Fitting an antibody Fv to a DUF2789 protein

A surface that mixes exposed charges, aromatic rings and glycines asks several things of a binder at once. Charged groups need partners to replace the water they lose, while glycines offer little but backbone to grip. Such a site, spread over helices, short strands and loops, was presented by a DUF2789 domain-containing protein from Pseudomonadota.

Target sequence: MEMMSEQKLTVEQAYRAMFYFLEHEYELTKSDELGGMLGSLSWQIWEGGHGPADPAAWQDWQDAVQKALTTNENAAPPDKQ

Starting antibody Fv: VH: QVQLVQSGAEVKKPGASVKVSCKASGYTFLFYYIHWVRQAPGQGLEYMGWILPYEGKTNYAQKFQGRVTMTRDTSISTVYMEVRRLRSDDTAVYYCATDYQDLGVWGQGTLVTVSS VL: DIVMTQSPSSLSASVGDRVTITCRASQNINNYLHWYQHEPGKAPKLLIYAASSLAGGVTSRFSGSGSGTDFTLTISTLQPEDFATYYCLQDYNYPLTFGGGTKVDIK

A model of the two together, with the target as the first chain:
């Protein structure tokens, strides 16, 4: 078995999932710190594409994804298909 | 049930101002851009600009810069769009739309008629 | 501003017809092209996003294709509820810009 449903997300879909997760936490807590963070992370139209209101956040996100991929080296070996 | 509900139709004279409201419900209002689009009679859809409710930050299309002001009241999940110094060619149906669900949710539209 | 050239501006068709509407962008917009259906007195309804993805709750009679500058909306088998005006929209850059619209009328 695998605990995961073998569902995969693109990097952008993972960003949306992260945003929705933090949004839910904001609704529960009304944290000013989360509010500020969500404001800077809001997805908008850039010149030539889409991304966070703070453009630096997109690079930070990609760095985090790379970090997760690196630390996921112990993931289940049977990722062959 | 994500919904945007706009204020009712208005009739104005040239030179006056109009302020249209757009009330959001069913999602977290603060963190999704609200866009404004209009359609004059016999014309296509024309983009006006956006507001992000969290900080009230705005961006206006060049044609509307200086005549349009967008604001919000976060306590009632409502944005406002005001057009000043109205002209007859500002007669249009005005729509708000939210970035929540990728611009899939629009208000019902507000007819603003400018006539002498 | 990115100019969206939509054609035809109007067409007459019968229930059951296949309808094809095109949209051409004045520059590469990748797949940042969306299709809306609009009936007078109602809000625009999203049909297709990202050039080819079907919006939630939209019948599979609608499909979209293309990328870059040339895009197509197809209605495979026209139904009575499909008589409306259709718009393409680019959100590659601000300002957002729409095609001029295609009115689909009963023949």
């Amino acid at each position: 078995m695998e605990m995961m449903s073998e569902q995969k997300l693109t990097v952008e879909q993972a960003y949306r999932a992260m945003f929705y997760f933090l949004e839910h936490e904001y609704e529960l807590t009304k944290s000013d710190e989360l509010g500020g963070m969500l404001g800077s992370l809001s997805w908008q139209i850039w010149e030539g594409g889409h991304g966070p209101a703070d453009p630096a956040a997109w690079q930070d996100w990609q760095d985090a994804v790379q970090k997760a991929l690196t630390t996921n080296e112990n993931a289940a070996p049977p990722d062959k298909q | 049930q994500v919904q945007l509900v706009q204020s009712g139709a208005e009739v104005k004279k040239p030179g006056a101002s109009v302020k249209v409201s757009c009330k959001a419900s069913g999602y977290t209002f603060l963190f999704y851009y609200i866009h404004w689009v209009r359609q004059a009679p016999g014309q296509g859809l024309e983009y006006m600009g956006w507001i992000l409710p969290y900080e009230g930050k705005t961006n206006y299309a060049q044609k509307f810069q200086g005549r349009v002001t967008m604001t919000r009241d976060t306590s009632i999940s409502t944005v406002y769009m005001e057009v000043r110094r109205l002209r007859s060619d500002d007669t249009a149906v005005y729509y708000c739309a939210t970035d929540y669900q990728d611009l899939g949710v629009w208000g019902q539209g507000t007819l603003v008629t400018v006539s002498s | 501003d990115i100019v969206m050239t939509q054609s035809p501006s109007s067409l007459s068709a019968s229930v059951g017809d296949r309808v094809t509407i095109t949209c051409r962008a004045s520059q590469n917009i990748n797949n940042y092209l969306h299709w809306y259906q609009h009936e007078p007195g109602k809000a625009p309804k999203l049909l297709i996003y990202a050039a080819s993805s079907l919006a939630g709750g939209v019948t599979s009679r609608f499909s979209g294709s293309g990328s870059g500058t040339d895009f197509t909306l197809t209605i495979s088998t026209l139904q009575p509820e499909d008589f409306a005006t259709y718009y393409c929209l680019q959100d590659y850059n601000y300002p957002l810009t729409f095609g001029g619209g295609t009115k689909v009328d009963i023949k």

Every structure and outcome here was computed by a predictive model that scored the interface, and none was measured. Antibody residues carry HC or LC for the heavy or light chain and are numbered sequentially along each; residues without a prefix belong to the target. Each variant was built on, and compared with, the best design so far, called the working design.

The first edit, HC Y33N, replaced a CDR-H1 tyrosine that lay against Gln44 and hydrogen-bonded to it. The variant ranked higher and became the working design. Asparagine kept the bond, while HC Trp50 gained contact with Gln44 and a bond to the Ile45 backbone, and HC Leu52 reached Ser42. Some light-chain contacts with Gly48 through His50 were lost. The smaller residue probably let its neighbours settle against the target.

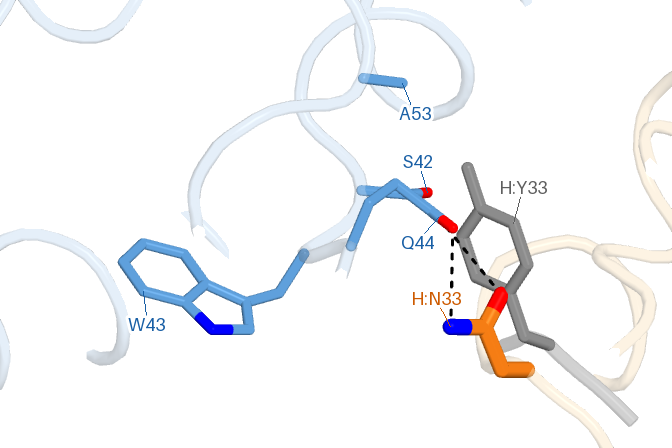
HC Y33N near Ser42, Trp43 and Gln44, with the old side chain gray, the new one orange and target residues blue. Each close-up shows one of several predicted models, with close polar atoms joined by dashes; the discussion ignores those that don't recur across predictions.

HC T28H changed a threonine that hydrogen-bonded to Glu23 and Glu27 and also touched Tyr26. It scored below the working design. Histidine still rested against both glutamates but bonded to neither, suggesting that the short hydroxyl side chain was better placed to meet their carboxylates.

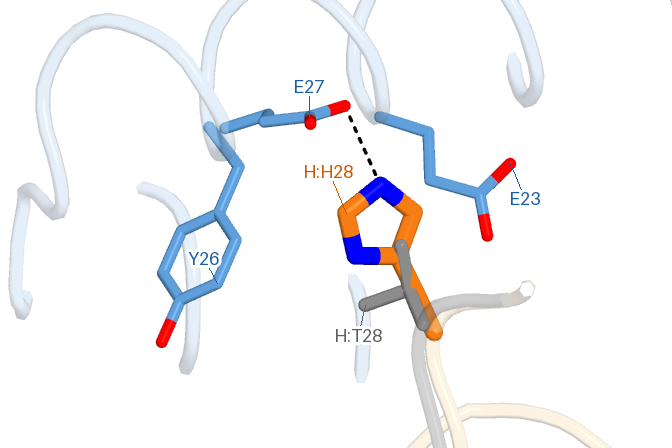
HC T28H beside Glu23, Tyr26 and Glu27.

In CDR-L3, LC Y94S replaced a tyrosine that contacted Ile45 and Trp46 and shared a backbone hydrogen bond with Trp46. This variant ranked far higher and was carried forward. Serine preserved those interactions, and LC Asn93 lost its packing against Gly48. The contacts did not explain so large a gain, although the ring may have been awkward to accommodate.

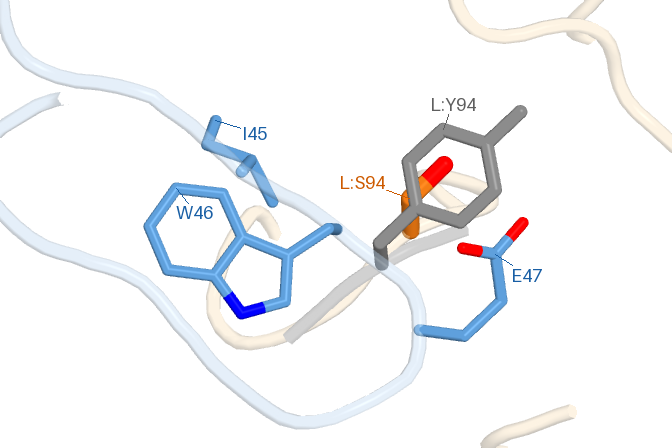
LC Y94S beside Ile45, Trp46 and Glu47.

The next variant combined HC Y32D, HC N59F and LC Y92N. HC Tyr32 had touched Phe19 and bonded to Glu23, HC Asn59 had bonded to Glu47, and LC Tyr92 had held His50 through packing and a backbone bond. The combination ranked lower. HC Phe59 only leaned on Glu47, LC Asn92 bonded to His50, and HC Asp32 put a negative charge beside Glu23. Repulsion was a plausible cost, though it was not tested separately.

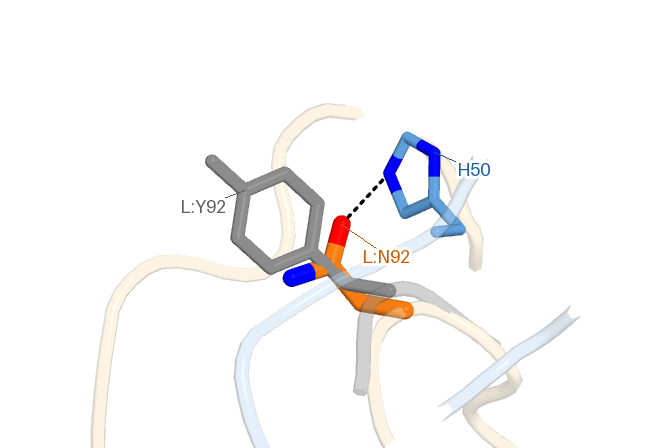
LC Y92N beside His50.

HC N59T, made alone, altered the CDR-H2 asparagine that bonded to Glu47. The result scored below the working design. Threonine made no lasting contact, probably because its hydroxyl could not reach as far as the amide.

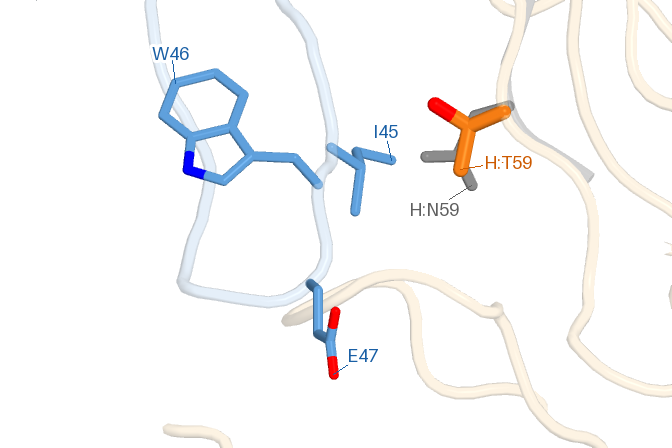
HC N59T near Ile45, Trp46 and Glu47.

HC Q101N shortened a CDR-H3 glutamine that had no persistent target contact. The ranking was essentially unchanged, and the edit was not kept. Asparagine found no partner either.

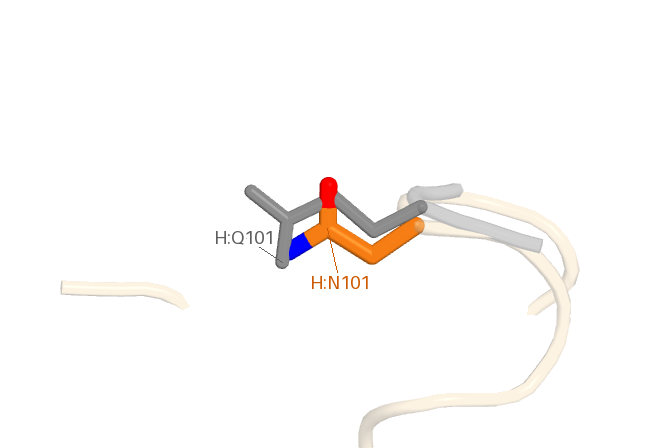
HC Q101N, with no target residue close enough to draw.

LC N93R replaced an asparagine that bonded to the Gly49 backbone. It scored about level with the working design and was set aside. Arginine bonded instead to the backbone of Glu47 and Gly48, apparently an even exchange.

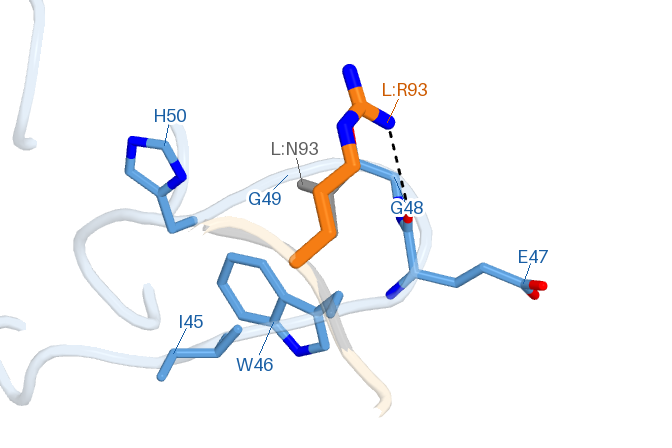
LC N93R along the target segment from Ile45 to His50.

HC W50L, HC Y54T and HC D102E came together. The tryptophan had engaged Gln44 and Ile45, the tyrosine had covered Gly35 and Gly39, and the aspartate had formed a salt bridge with Arg16. The variant ranked far lower. Glutamate kept the salt bridge, but leucine only grazed Ile45 and threonine scarcely reached Gly39. Losing broad aromatic surfaces and the tryptophan's hydrogen bond probably hurt, though the edits' shares could not be separated.

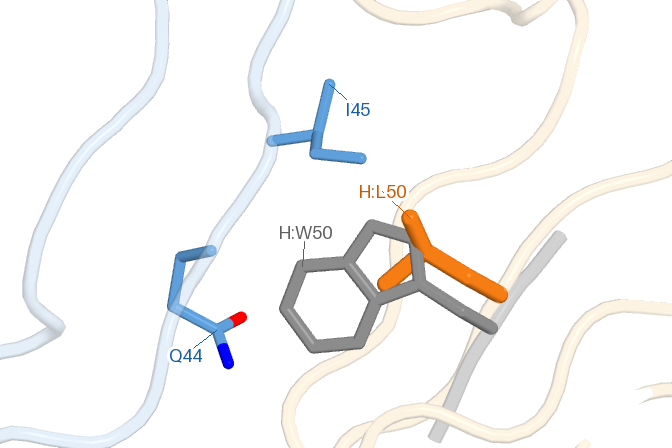
HC W50L beside Gln44 and Ile45.

HC T28V, HC F31S and HC Y32K all fell in CDR-H1. The threonine and tyrosine had both bonded to Glu23, while the phenylalanine had nestled among Phe19, Tyr26, Gly35, Leu38 and Gly39. This variant scored far below the working design. The model could not place it reliably, so its contacts were unknown. Removing nonpolar packing and nearby hydrogen bonds together may have cost the loop its hold on the helices.

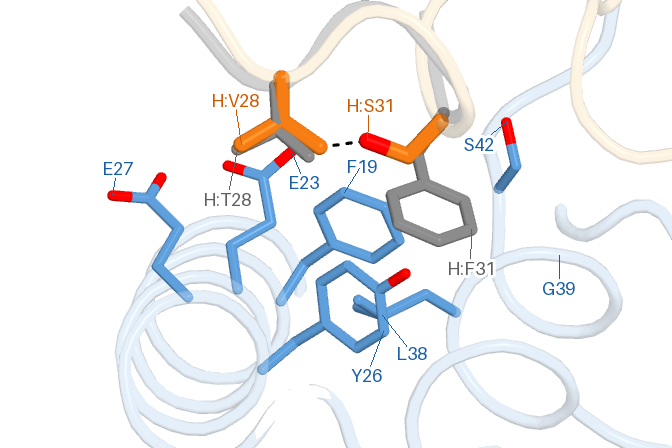
HC F31S and HC T28V with Phe19, Glu23, Tyr26, Glu27 and Leu38.

Another variant joined HC N33F, HC Y54D and LC Y32R. The old residues had, respectively, bonded to Gln44, covered Gly35 and Gly39, and bonded to Glu12 and His50. It ranked far lower, with no dependable binding geometry. Renewed bulk near Gln44, a charge against the glycines or the loss of the light-chain ring could each have contributed.

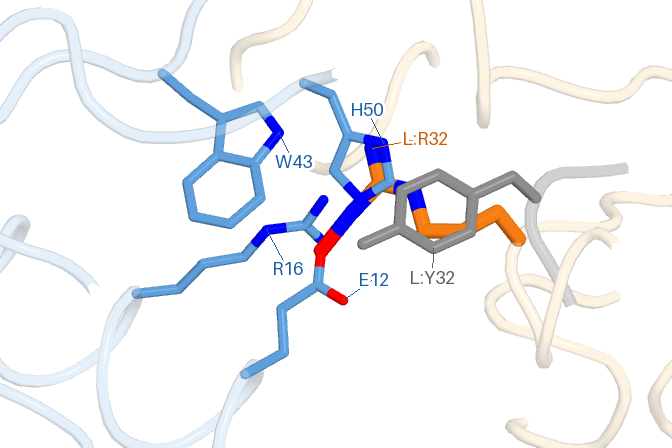
LC Y32R with Glu12, Arg16, Trp43 and His50.

LC N30D put a negative charge on a CDR-L1 position that had no regular partner. Its rank hardly moved, and the working design stayed as it was. Aspartate likewise remained clear of the target.

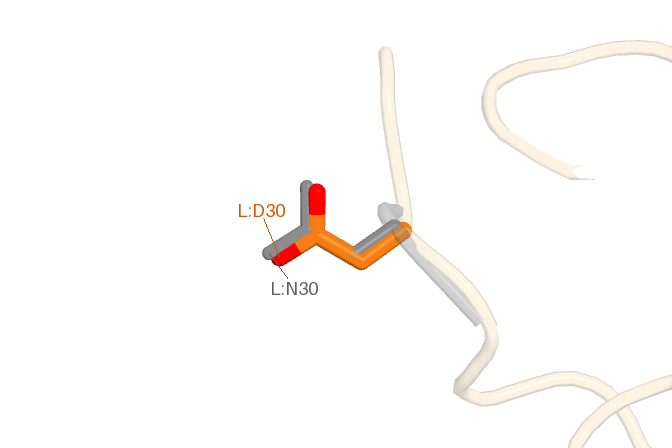
LC N30D, with no target residue near enough to show.

LC Y32G removed the side chain that bonded to Glu12 and His50 and lay against the histidine. The variant scored far below the working design. Glycine maintained no contact. Because this edit stood alone, it pointed to an important role for the tyrosine, probably through both its ring and its hydroxyl.

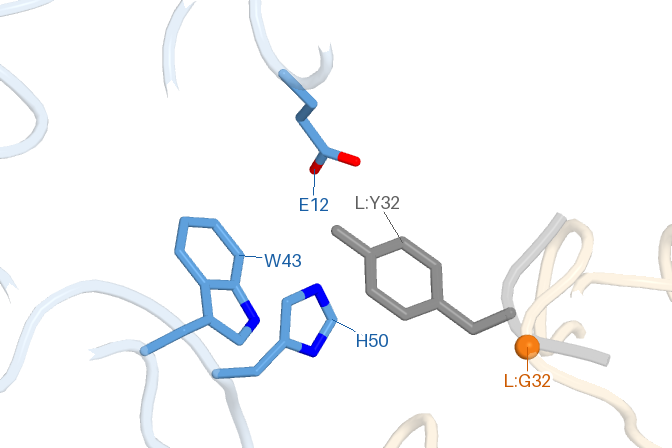
LC Y32G near Glu12, Trp43 and His50.

LC L96F enlarged a leucine that rested against Ile45. It ranked far lower. Phenylalanine still touched Ile45, and LC Asp91 now did too, so lost contacts were not the explanation. The rigid ring may have fitted this space poorly.

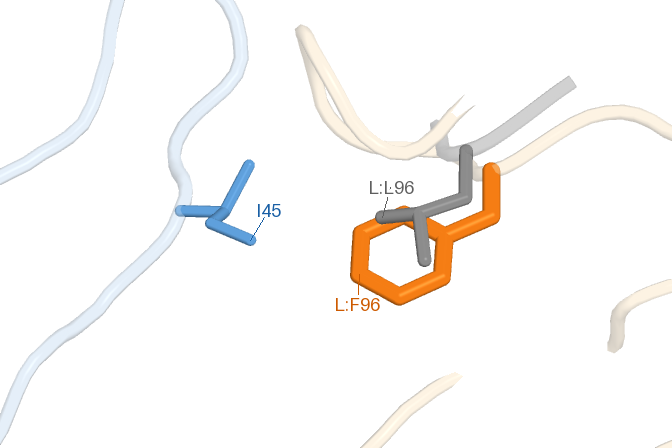
LC L96F beside Ile45.

HC N33Y, LC S53N and LC S94Y restored two starting tyrosines and changed a noncontacting CDR-L2 serine. HC Asn33 had bonded to Gln44, and LC Ser94 had engaged Ile45 and Trp46. The variant ranked far lower. HC Tyr33 still bonded to Gln44, but HC Trp50 lost its Gln44 contact and its bond to Ile45, while LC Tyr94 no longer held Trp46. Some original light-chain contacts returned. The result agreed with the earlier single edits, which had favored small residues at both tyrosine positions.

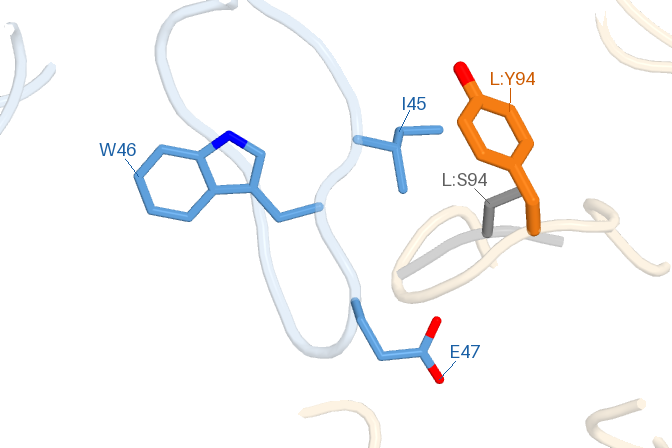
LC S94Y beside Ile45, Trp46 and Glu47.

HC T28Y, HC L52Q and LC Y92L changed the threonine bonded to Glu23 and Glu27, the leucine touching Ser42 and the tyrosine against His50. Together they scored far below the working design. HC Tyr28 bonded to Glu27 but not Glu23, HC Gln52 bonded to Ser42, and LC Leu92 kept the His50 contacts. Meanwhile HC Phe31 lost Gly39 and its backbone bond to Ser42, and HC Trp50 lost Gln44. Disturbance of these unedited neighbours may have outweighed the new bond.

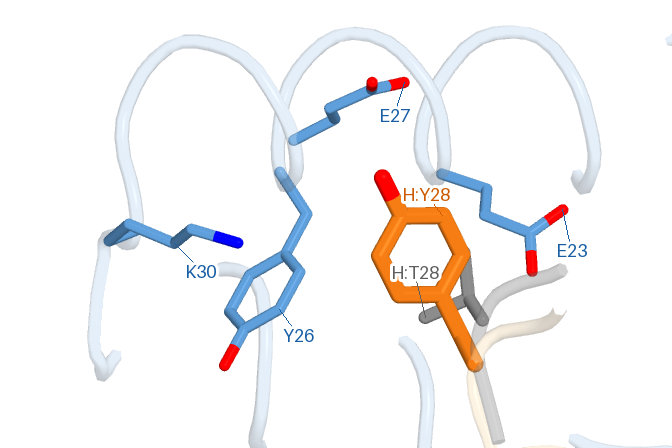
HC T28Y with Glu23, Tyr26, Glu27 and Lys30.

HC L52F, HC E55D and LC N93R changed the leucine on Ser42, a glutamate with no stable contact, and the asparagine bonded to Gly49. The variant ranked higher and became the working design. HC Phe52 spread across Gly39, Ser42 and Gln44, and HC Asp55 stayed unengaged. LC Arg93 bonded to the Glu47 and Gly48 backbone and touched Gly49. HC Trp50 gave up Gln44, and HC Tyr54 gave up Gly35. Since the arginine alone had been neutral, the wider phenylalanine packing was a plausible source of the gain, but no variant isolated it.

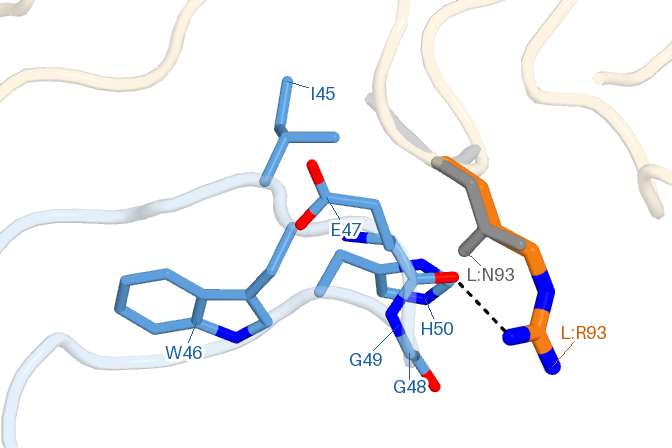
LC N93R with the target stretch from Ile45 to His50.

HC K57F replaced a CDR-H2 lysine that made no sustained target contact. It scored far below the working design, and the model found no trustworthy arrangement for the complex. The contacts offered no explanation, though an indirect effect on the loop was possible.

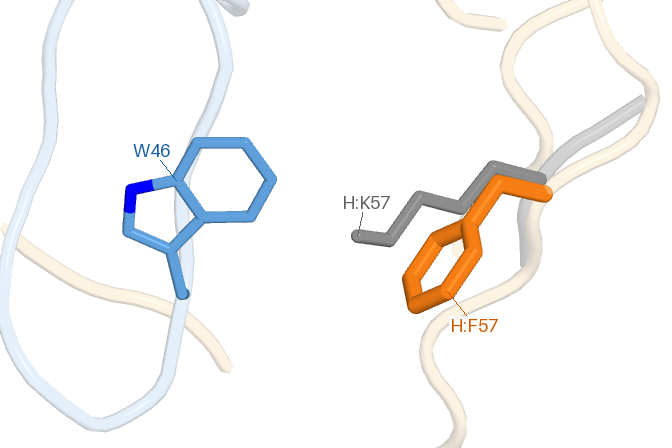
HC K57F near Trp46, with the variant laid onto the earlier design's pose.

The best design overall therefore carried HC Y33N, HC L52F, HC E55D, LC N93R and LC Y94S. It ranked far higher than the start, and its interface was predicted with confidence.

Final sequence: VH: QVQLVQSGAEVKKPGASVKVSCKASGYTFLFYNIHWVRQAPGQGLEYMGWIFPYDGKTNYAQKFQGRVTMTRDTSISTVYMEVRRLRSDDTAVYYCATDYQDLGVWGQGTLVTVSS VL: DIVMTQSPSSLSASVGDRVTITCRASQNINNYLHWYQHEPGKAPKLLIYAASSLAGGVTSRFSGSGSGTDFTLTISTLQPEDFATYYCLQDYRSPLTFGGGTKVDIK

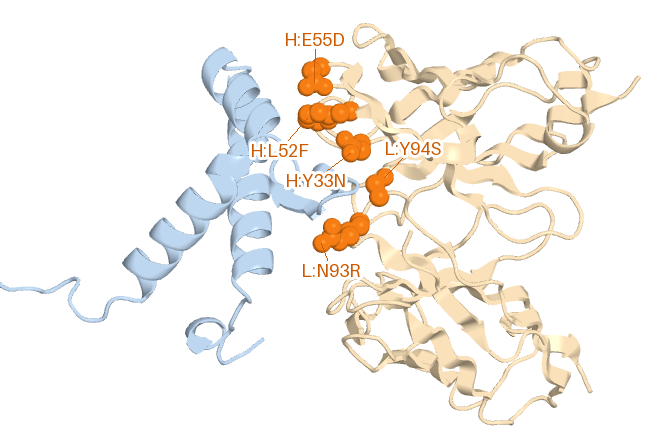
The final complex, with the target pale blue, the binder pale orange and side chains that differ from the start as orange spheres.

Against the target's helices, the predictions favored aromatic packing bordered by polar partners. HC Phe31 filled the patch between Phe19, Tyr26 and Leu38, while HC Phe52 and HC Tyr54 covered Gly39. The hydroxyl-bearing HC Thr28 and HC Tyr32 met Glu23, and HC Asp102 paired with Arg16. Of these positions, only HC Thr28 was tested alone.

Along the segment from Gln44 to His50, the predictions favored small polar residues, HC Asn33 and LC Ser94, with HC Trp50 and the moderately sized LC Leu96 around Ile45. They also favored the amide of HC Asn59 for Glu47, and LC Tyr32 to bridge Glu12 and His50. Edits to avoid were those that put large rings in place of HC Asn33, LC Ser94 or LC Leu96, stripped the aromatic contacts from the helices or from LC Tyr32, or probably those that set an acid beside Glu23. HC Lys57 was also best spared a phenylalanine, even though it had no lasting contact with the target.